The target is the type I-E CRISPR-associated protein Cse2/CasB.

Target sequence: MSDTIQKKLMILNDSHKKIIDEWFSMLQQRQCKFNGINYNGRKLRAELRRVSLSELIILQDGYTILANKLLNNDSKLAQTDIHYHALQILVNVAVFAELNNDKAPFAAQLSEKVKGGERNYLSKLRFERLLNSETPEEFCQRLIRAVKLRGEKGVNLTSLADGIFLWMQEWYAREHNWPANTNPLKRFSTRWAMDYFSTKNNTKE

Starting antibody Fv, numbered sequentially along each chain: VH: EVQLQESGAELMKPGASVKISCKATGYTITNQSIEWIKQRPGHSLEWIGEILMYDGRAYYNEKVKGKVTFTADASSNTAYMQLSSLTSEDSAVYYCARNNVFFNYWGQGTTLTVSS VL: DIELTQSPATLSVTPGDSVSLSCRASQSVSLYLHWYQQKSHESPRLLIKYAKVLESGIPSRFSGSGSGTDFTLSINSVETEDFGVYFCQQRYSGPYTFGGGTKLDIK

A model of the two together, with the target as the first chain:
Amino acid sequence: MSDTIQKKLMILNDSHKKIIDEWFSMLQQRQCKFNGINYNGRKLRAELRRVSLSELIILQDGYTILANKLLNNDSKLAQTDIHYHALQILVNVAVFAELNNDKAPFAAQLSEKVKGGERNYLSKLRFERLLNSETPEEFCQRLIRAVKLRGEKGVNLTSLADGIFLWMQEWYAREHNWPANTNPLKRFSTRWAMDYFSTKNNTKE
Amino acid sequence: EVQLQESGAELMKPGASVKISCKATGYTITNQSIEWIKQRPGHSLEWIGEILMYDGRAYYNEKVKGKVTFTADASSNTAYMQLSSLTSEDSAVYYCARNNVFFNYWGQGTTLTVSS
Amino acid sequence: DIELTQSPATLSVTPGDSVSLSCRASQSVSLYLHWYQQKSHESPRLLIKYAKVLESGIPSRFSGSGSGTDFTLSINSVETEDFGVYFCQQRYSGPYTFGGGTKLDIK
Repeated sequence: MSDTIQKKLMILNDSHKKIIDEWFSMLQQRQCKFNGINYNGRKLRAELRRVSLSELIILQDGYTILANKLLNNDSKLAQTDIHYHALQILVNVAVFAELNNDKAPFAAQLSEKVKGGERNYLSKLRFERLLNSETPEEFCQRLIRAVKLRGEKGVNLTSLADGIFLWMQEWYAREHNWPANTNPLKRFSTRWAMDYFSTKNNTKE
Repeated sequence: EVQLQESGAELMKPGASVKISCKATGYTITNQSIEWIKQRPGHSLEWIGEILMYDGRAYYNEKVKGKVTFTADASSNTAYMQLSSLTSEDSAVYYCARNNVFFNYWGQGTTLTVSS
Repeated sequence: DIELTQSPATLSVTPGDSVSLSCRASQSVSLYLHWYQQKSHESPRLLIKYAKVLESGIPSRFSGSGSGTDFTLSINSVETEDFGVYFCQQRYSGPYTFGGGTKLDIK
């Protein structure tokens, strides 16, 4: 596994990545064990996919399994309502991913070319709209669309999760007169724009 | 069993400062936030803000900016709220709380009385 | 700040009556609305979280409904132990504001 992806994360670490990867893998299996308990992961995923944004994903076993492992006293991740809200977004989005693909950052994956064409999986205009989401609900909806556009190529779930936590922390700070992070390289929009517009994935335009 | 124990009642003069403590017992709260809520007699609850125990970042309601300072001592599982330049409007019960998706715990409240 | 408006301010009822308490938010708080009960000289007690999830240990005569801006706490067949003040709180966006409260008096 490449250490480079882990060094680019702002909020999450290797321990969190392992948890998210295991959780996602469980959701792909009809019979699996997670934390010593037997689950039908495909049933859990189907249940999660049916939860609308106006309903409580926190009531679903698929959510609580991840929450209990990722946001506990032994993790180095805060357990505030903002972090649980970020986790709700992650779960709402991740259940539409077909594959956990950690070969590149999520935002860079959105700039990859669709097979047989010159267009990105998510257009520059739509990516800019995603970066400029005004509410958690709008951000969540736009992320779901982006993940669905990736289809069978999959998405980097940990990179996606890291961005969601960072976005939620910035949204909360913006609303409550807390100091903005003065280092622009640590801001959500800068980090995702740098990944999306990397020369590796760009066309000559 | 998780409990939040606040320091005892305070009688203070205008212009003074006071520091109220909130000690968690039952397990470690280093990854949690501790919230502070004010309730004046006969009034509703006012959310003052919160402090993240693991790194000491504090988030304040704008209405209390400059009045209140939060600190935390994660090694002792204790959060603190300091109020400065006390006035009669600061007379209230002050609660600490730990609230999230899974936990809803409140301290017993600290009564602060500011009188000349 | 998101303002929460509770109504009525006071509600006088006879034990056995069923009641509904309203909380209206100035903007959408999605499902991030919680209900508390506070009795004299006590800390608030959580009744309902996320608009409609009954907290462990709370009697089933309590229920919550709504989303977005309009929320209701219902008490089916009020008991003498239910009198007190009821507050809503939003935890969608900080500051995590409370409503003004509804005092439930037994007639």

All structures and binding outcomes here are computed predictions, not measurements.

## Mutant 1

Heavy-chain Tyr54Glu + Phe102Ile ranks lower than the starting design, which remains the template. Position 54 has no stable target contact with either side chain. In CDR-H3, Phe102 lies against target Ala67 and Tyr84, whereas isoleucine reaches only Tyr84. The smaller side chain may cover this surface less well, although the new charge at 54 could also contribute.

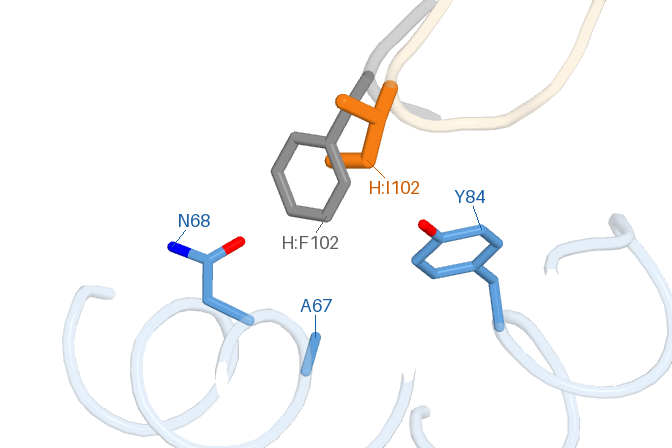
Heavy-chain Phe102Ile near target Ala67, Asn68 and Tyr84, with the old side chain gray, the new one orange and target residues blue. Here and below, any dashes link polar atoms that lie close in one sampled model; the discussion ignores those that don't recur across predictions.

## Mutant 2

Heavy-chain Thr28Ser is predicted to diminish binding. The CDR-H1 threonine only grazes target Asn73, and serine makes no lasting contact. Nearby, heavy-chain Asn31 loses its hydrogen bonds to the backbone of target Asn72 and Asn73. Threonine's methyl group may therefore help by shaping the loop.

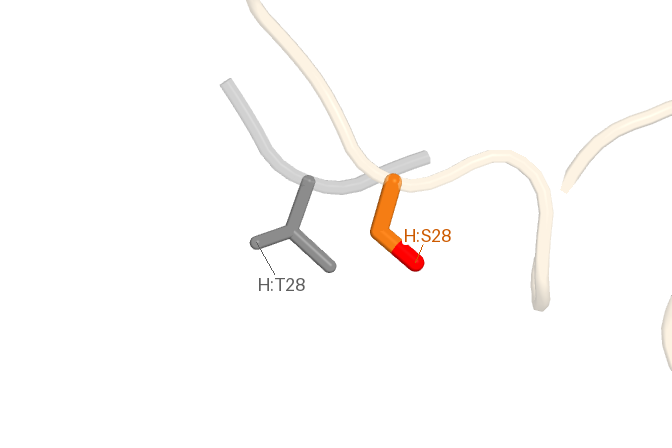
Heavy-chain Thr28Ser, with no target residue close enough to be drawn.

## Mutant 3

Light-chain Arg91Asn + Ser93Met ranks far lower. In the template's CDR-L3, Arg91 forms a salt bridge with target Asp81, and Ser93 brushes target Trp171 and Glu175. The mutant cannot be placed reliably on the target. Short, neutral asparagine cannot form a salt bridge, a likely cause, but the bulkier methionine may share responsibility.

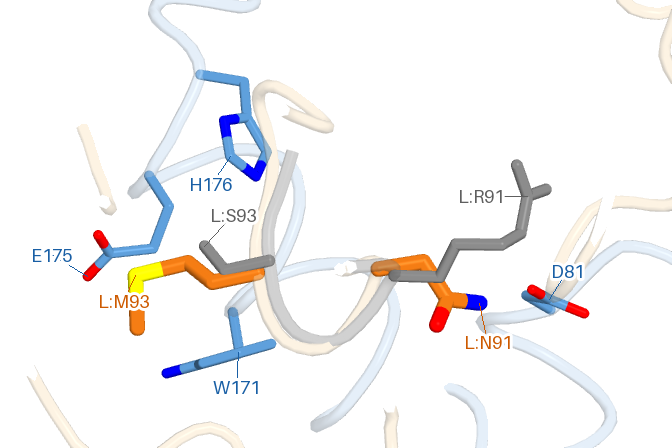
Light-chain Arg91Asn + Ser93Met laid onto the template's pose, with target Asp81, Trp171, Glu175 and His176.

## Mutant 4

Heavy-chain Tyr59Gln + light-chain Arg91Glu is predicted to diminish binding sharply, and its position on the target is uncertain. The first edit removes a CDR-H2 ring that rests against target Tyr172 and Trp178. The second would set a negative charge beside target Asp81, turning attraction into repulsion. Either could be damaging.

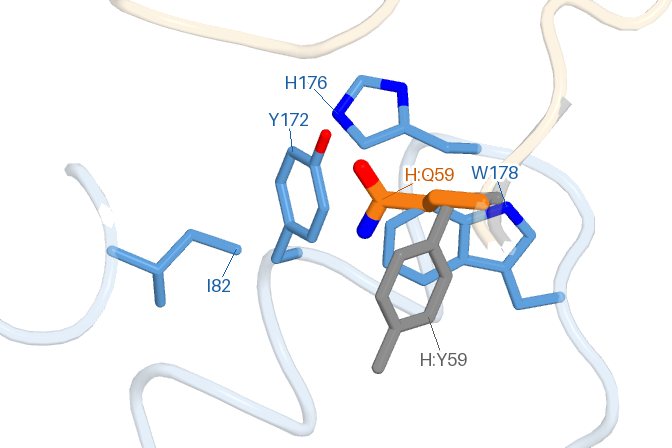
Heavy-chain Tyr59Gln laid onto the template's pose, with target Ile82, Tyr172, His176 and Trp178.

## Mutant 5

With heavy-chain Leu52Arg, the design ranks far lower. The CDR-H2 leucine makes slight contact with target Thr80, and arginine makes equally slight contact with Tyr172. Elsewhere, light-chain Tyr32 loses its hydrogen bonds to target His85 and Gln88, though other bonds appear. The long, charged side chain may disturb how the whole antibody sits.

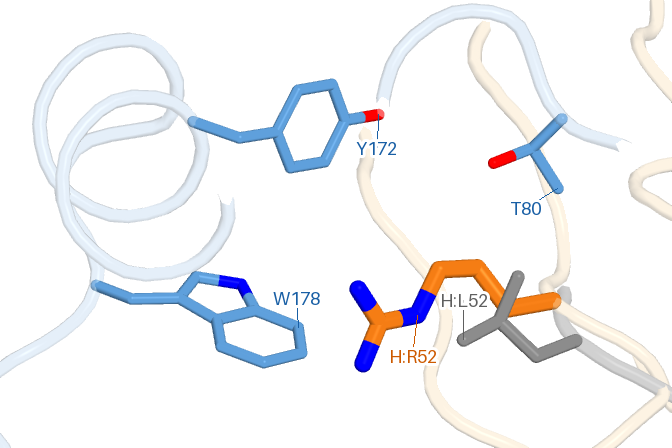
Heavy-chain Leu52Arg near target Thr80, Tyr172 and Trp178.

## Mutant 6

Light-chain Arg91Tyr also ranks far lower, and no dependable model of the complex emerges. This edit isolates position 91. Tyrosine is large and can donate a hydrogen bond, but it lacks the positive charge that pairs with target Asp81. Size and polarity apparently cannot substitute for the salt bridge.

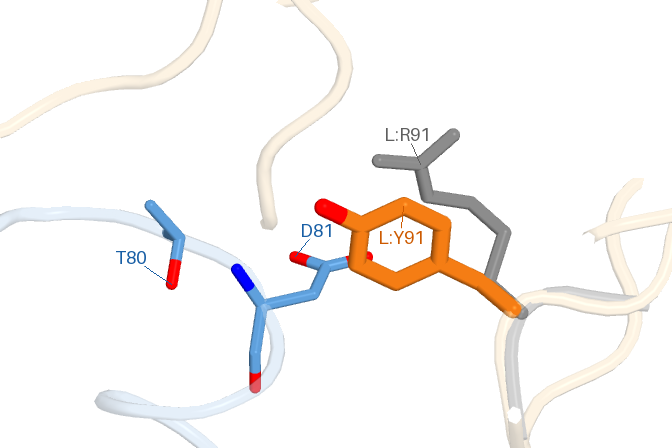
Light-chain Arg91Tyr laid onto the template's pose, with target Thr80 and Asp81.

## Mutant 7

Heavy-chain Tyr27Ser + light-chain Tyr92Trp is predicted to diminish binding. In CDR-H1, serine gives up the contact between Tyr27 and target Asn73. In CDR-L3, Tyr92 hydrogen-bonds to target Glu137 and lies against both Glu137 and Trp171, while tryptophan, lacking the hydroxyl, merely skims Trp171. Both edits remove contacts, so their effects cannot be separated.

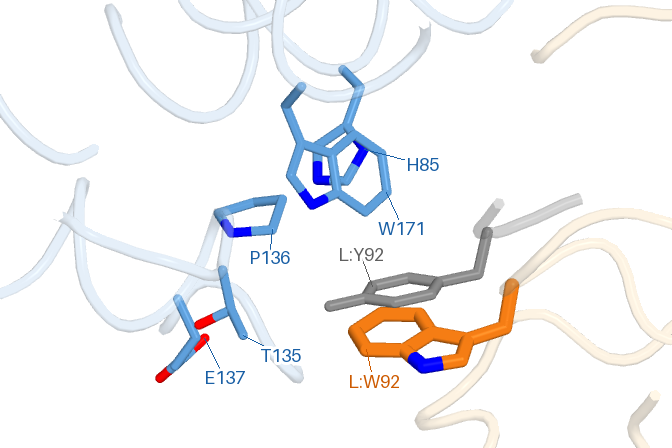
Light-chain Tyr92Trp among target His85, Thr135, Pro136, Glu137 and Trp171.

## Mutant 8

Light-chain Leu31Tyr + Ser93Gly ranks higher and becomes the template. In CDR-L1, Leu31 contacts target Glu55 and Leu56. Tyrosine keeps these contacts, extends to Ser54 and hydrogen-bonds to Gln88, a plausible benefit of a longer side chain with a polar tip. Position 93 stays at the margin, its faint contacts moving from target Trp171 and Glu175 to Trp171 and Tyr172. Glycine might still help by relaxing CDR-L3.

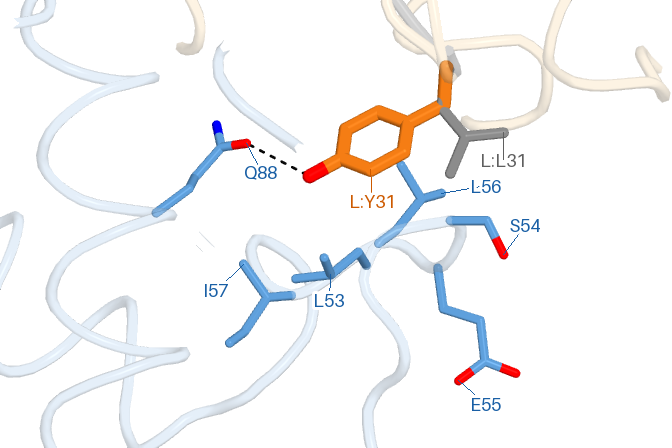
Light-chain Leu31Tyr beside target Leu53 through Ile57 and Gln88.

## Mutant 9

Light-chain Tyr31Leu + Gly94Leu ranks about level with the template, which is retained. Restoring leucine at 31 forfeits the contact with target Glu55 and the hydrogen bond to Gln88. In CDR-L3, Leu94 preserves glycine's backbone hydrogen bond to target His176 and adds packing against Tyr172 and His176. A gain may offset a loss, or neither edit may matter much.

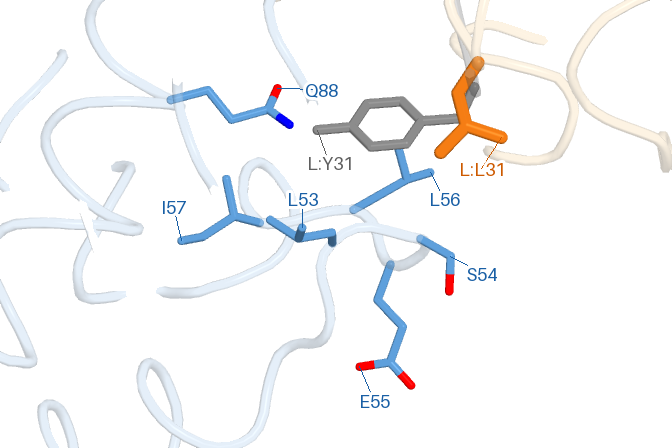
Light-chain Tyr31Leu beside target Leu53 through Ile57 and Gln88.

## Mutant 10

Heavy-chain Tyr59Phe leaves predicted binding essentially unchanged and is not carried forward. Phenylalanine rests against target Tyr172 and Trp178 just as tyrosine does. The ring seems to supply what this aromatic patch needs, with little help from the hydroxyl.

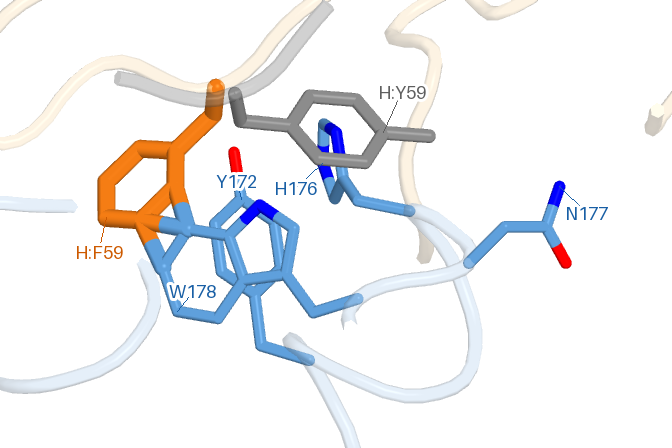
Heavy-chain Tyr59Phe near target Tyr172, His176, Asn177 and Trp178.

## Mutant 11

Light-chain Tyr32Ser + Gly94Ile ranks lower. In CDR-L1, Tyr32 both packs against and hydrogen-bonds to target His85 and Gln88, whereas serine only brushes Glu55. Ile94 contacts target Glu175 and His176 but lacks glycine's backbone hydrogen bond to His176. The antibody also shifts on the target, so the cost is hard to assign to either edit.

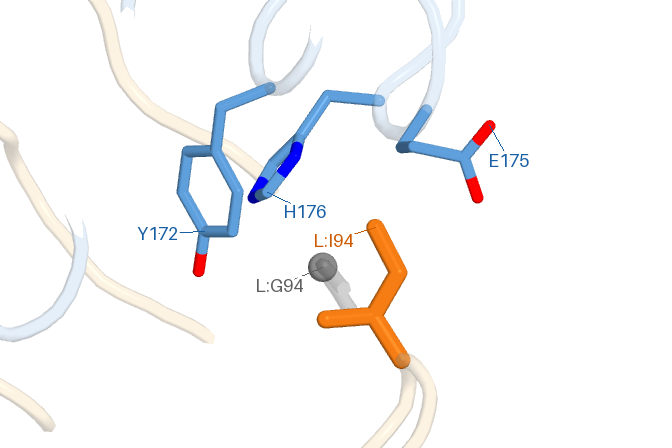
Light-chain Gly94Ile near target Tyr172, Glu175 and His176.

## Mutant 12

On its own, light-chain Tyr32Gln is predicted to diminish binding greatly. Glutamine is capable of hydrogen bonding, yet it keeps only a marginal contact with target His85 and none with Gln88. Light-chain Tyr92 also loses its packing against target His85 and Glu137. The rigid tyrosine ring probably both fills this site and holds its hydroxyl in place.

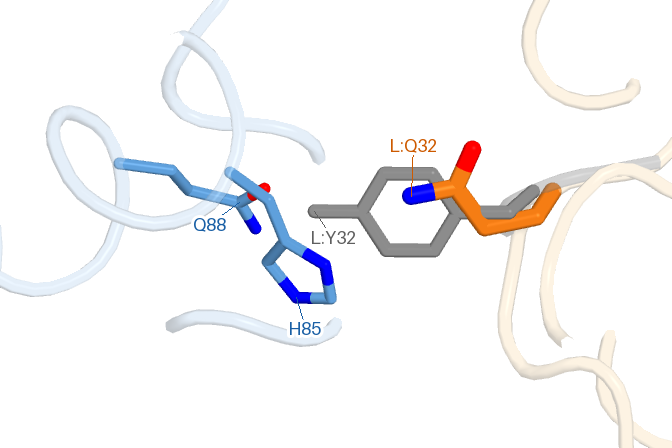
Light-chain Tyr32Gln beside target His85 and Gln88.

## Mutant 13

Light-chain Arg91Tyr, now made in the template carrying Tyr31 and Gly93, again ranks far lower. As before, the salt bridge to target Asp81 is removed and the complex cannot be modelled with confidence. The earlier gain evidently does not relieve the dependence on arginine.

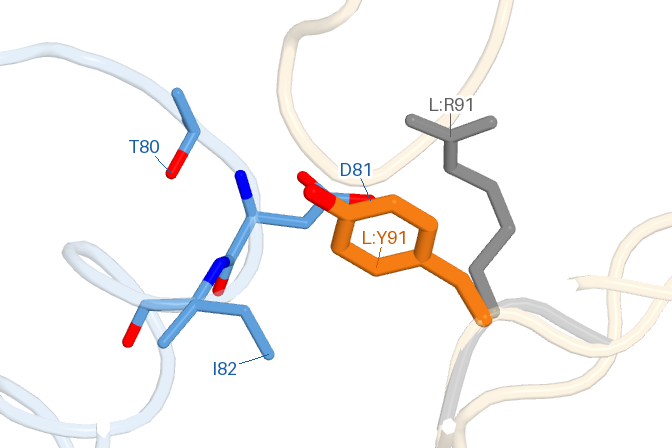
Light-chain Arg91Tyr laid onto the template's pose, with target Thr80, Asp81 and Ile82.

## Mutant 14

Heavy-chain Val101Gly is predicted to boost binding and gives the new template. In CDR-H3, valine contacts target Tyr84 and makes a backbone hydrogen bond to Asp81, while glycine scarcely reaches Asp81. Hydrogen bonds from heavy-chain Gln32 and Asn100 to target Gln79 also disappear, so the contacts do not readily explain the gain. Light-chain Arg91 does now pack against Asp81, suggesting that glycine may leave more room for that pair.

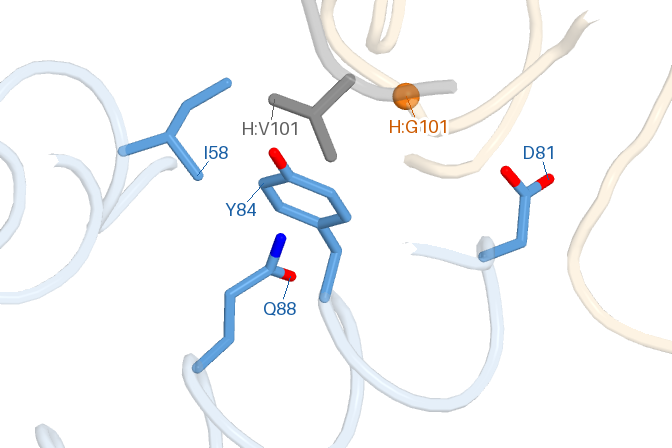
Heavy-chain Val101Gly among target Ile58, Asp81, Tyr84 and Gln88.

## Mutant 15

Heavy-chain Asp55Leu + light-chain Tyr96Lys ranks higher, and both edits are kept. In CDR-H2, Asp55 has no stable target contact, and leucine just reaches target Gln169. In CDR-L3, Tyr96 lies against target Asp81 and Tyr172, whereas lysine hydrogen-bonds to Tyr172. Neighboring light-chain Pro95 gains contact with target His176. Together the edits make the antibody more positive, which may suit a site containing several acidic residues, but neither is tested alone.

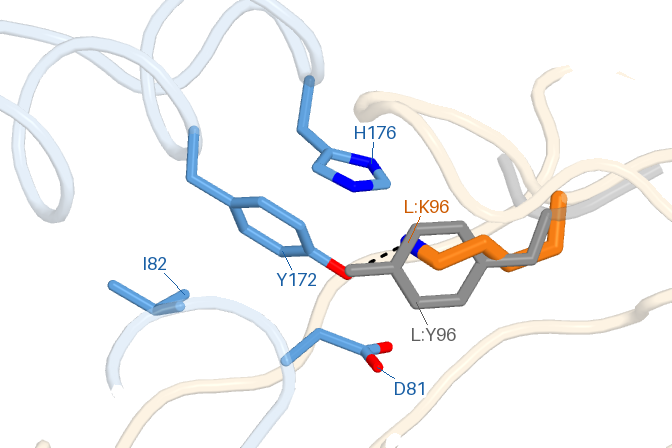
Light-chain Tyr96Lys among target Asp81, Ile82, Tyr172 and His176.

## What the target favors

The best design is mutant 15, which carries heavy-chain Asp55Leu + Val101Gly and light-chain Leu31Tyr + Ser93Gly + Tyr96Lys. It ranks far higher than the starting design, and its interface is predicted with confidence.

Final sequence: VH: EVQLQESGAELMKPGASVKISCKATGYTITNQSIEWIKQRPGHSLEWIGEILMYLGRAYYNEKVKGKVTFTADASSNTAYMQLSSLTSEDSAVYYCARNNGFFNYWGQGTTLTVSS VL: DIELTQSPATLSVTPGDSVSLSCRASQSVSYYLHWYQQKSHESPRLLIKYAKVLESGIPSRFSGSGSGTDFTLSINSVETEDFGVYFCQQRYGGPKTFGGGTKLDIK

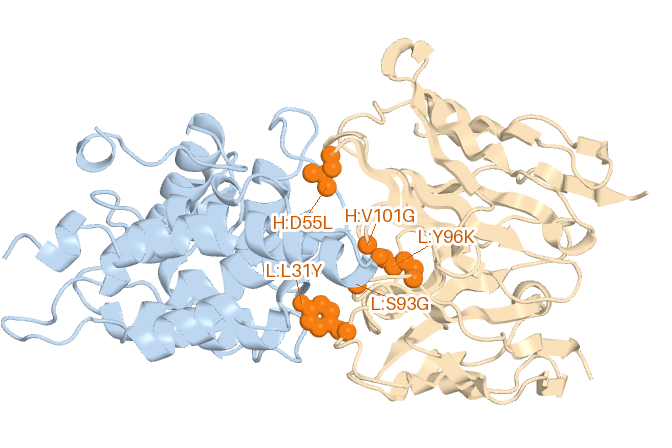
The final complex, with the target pale blue, the antibody pale orange and side chains that differ from the start shown as orange spheres.

The predictions most clearly favor two light-chain residues: Arg91, whose positive charge meets target Asp81, and Tyr32, whose ring and hydroxyl engage target His85 and Gln88. Every mutant that replaces either ranks lower. At heavy-chain 59, tyrosine and phenylalanine serve about equally against target Tyr172 and Trp178.

Paired edits give more tentative support to light-chain Tyr31 reaching target Gln88, Tyr92 bonding to target Glu137 and Lys96 bonding to target Tyr172, and to heavy-chain Phe102 against target Tyr84. Glycine is favored over valine at heavy-chain 101. Glycine at light-chain 93 and leucine at heavy-chain 55 may also help.

The predictions argue against a neutral or acidic residue at light-chain 91, a smaller polar one at light-chain 32, arginine at heavy-chain 52 and serine at heavy-chain 28. The last two show that even residues with little direct contact can matter to predicted binding.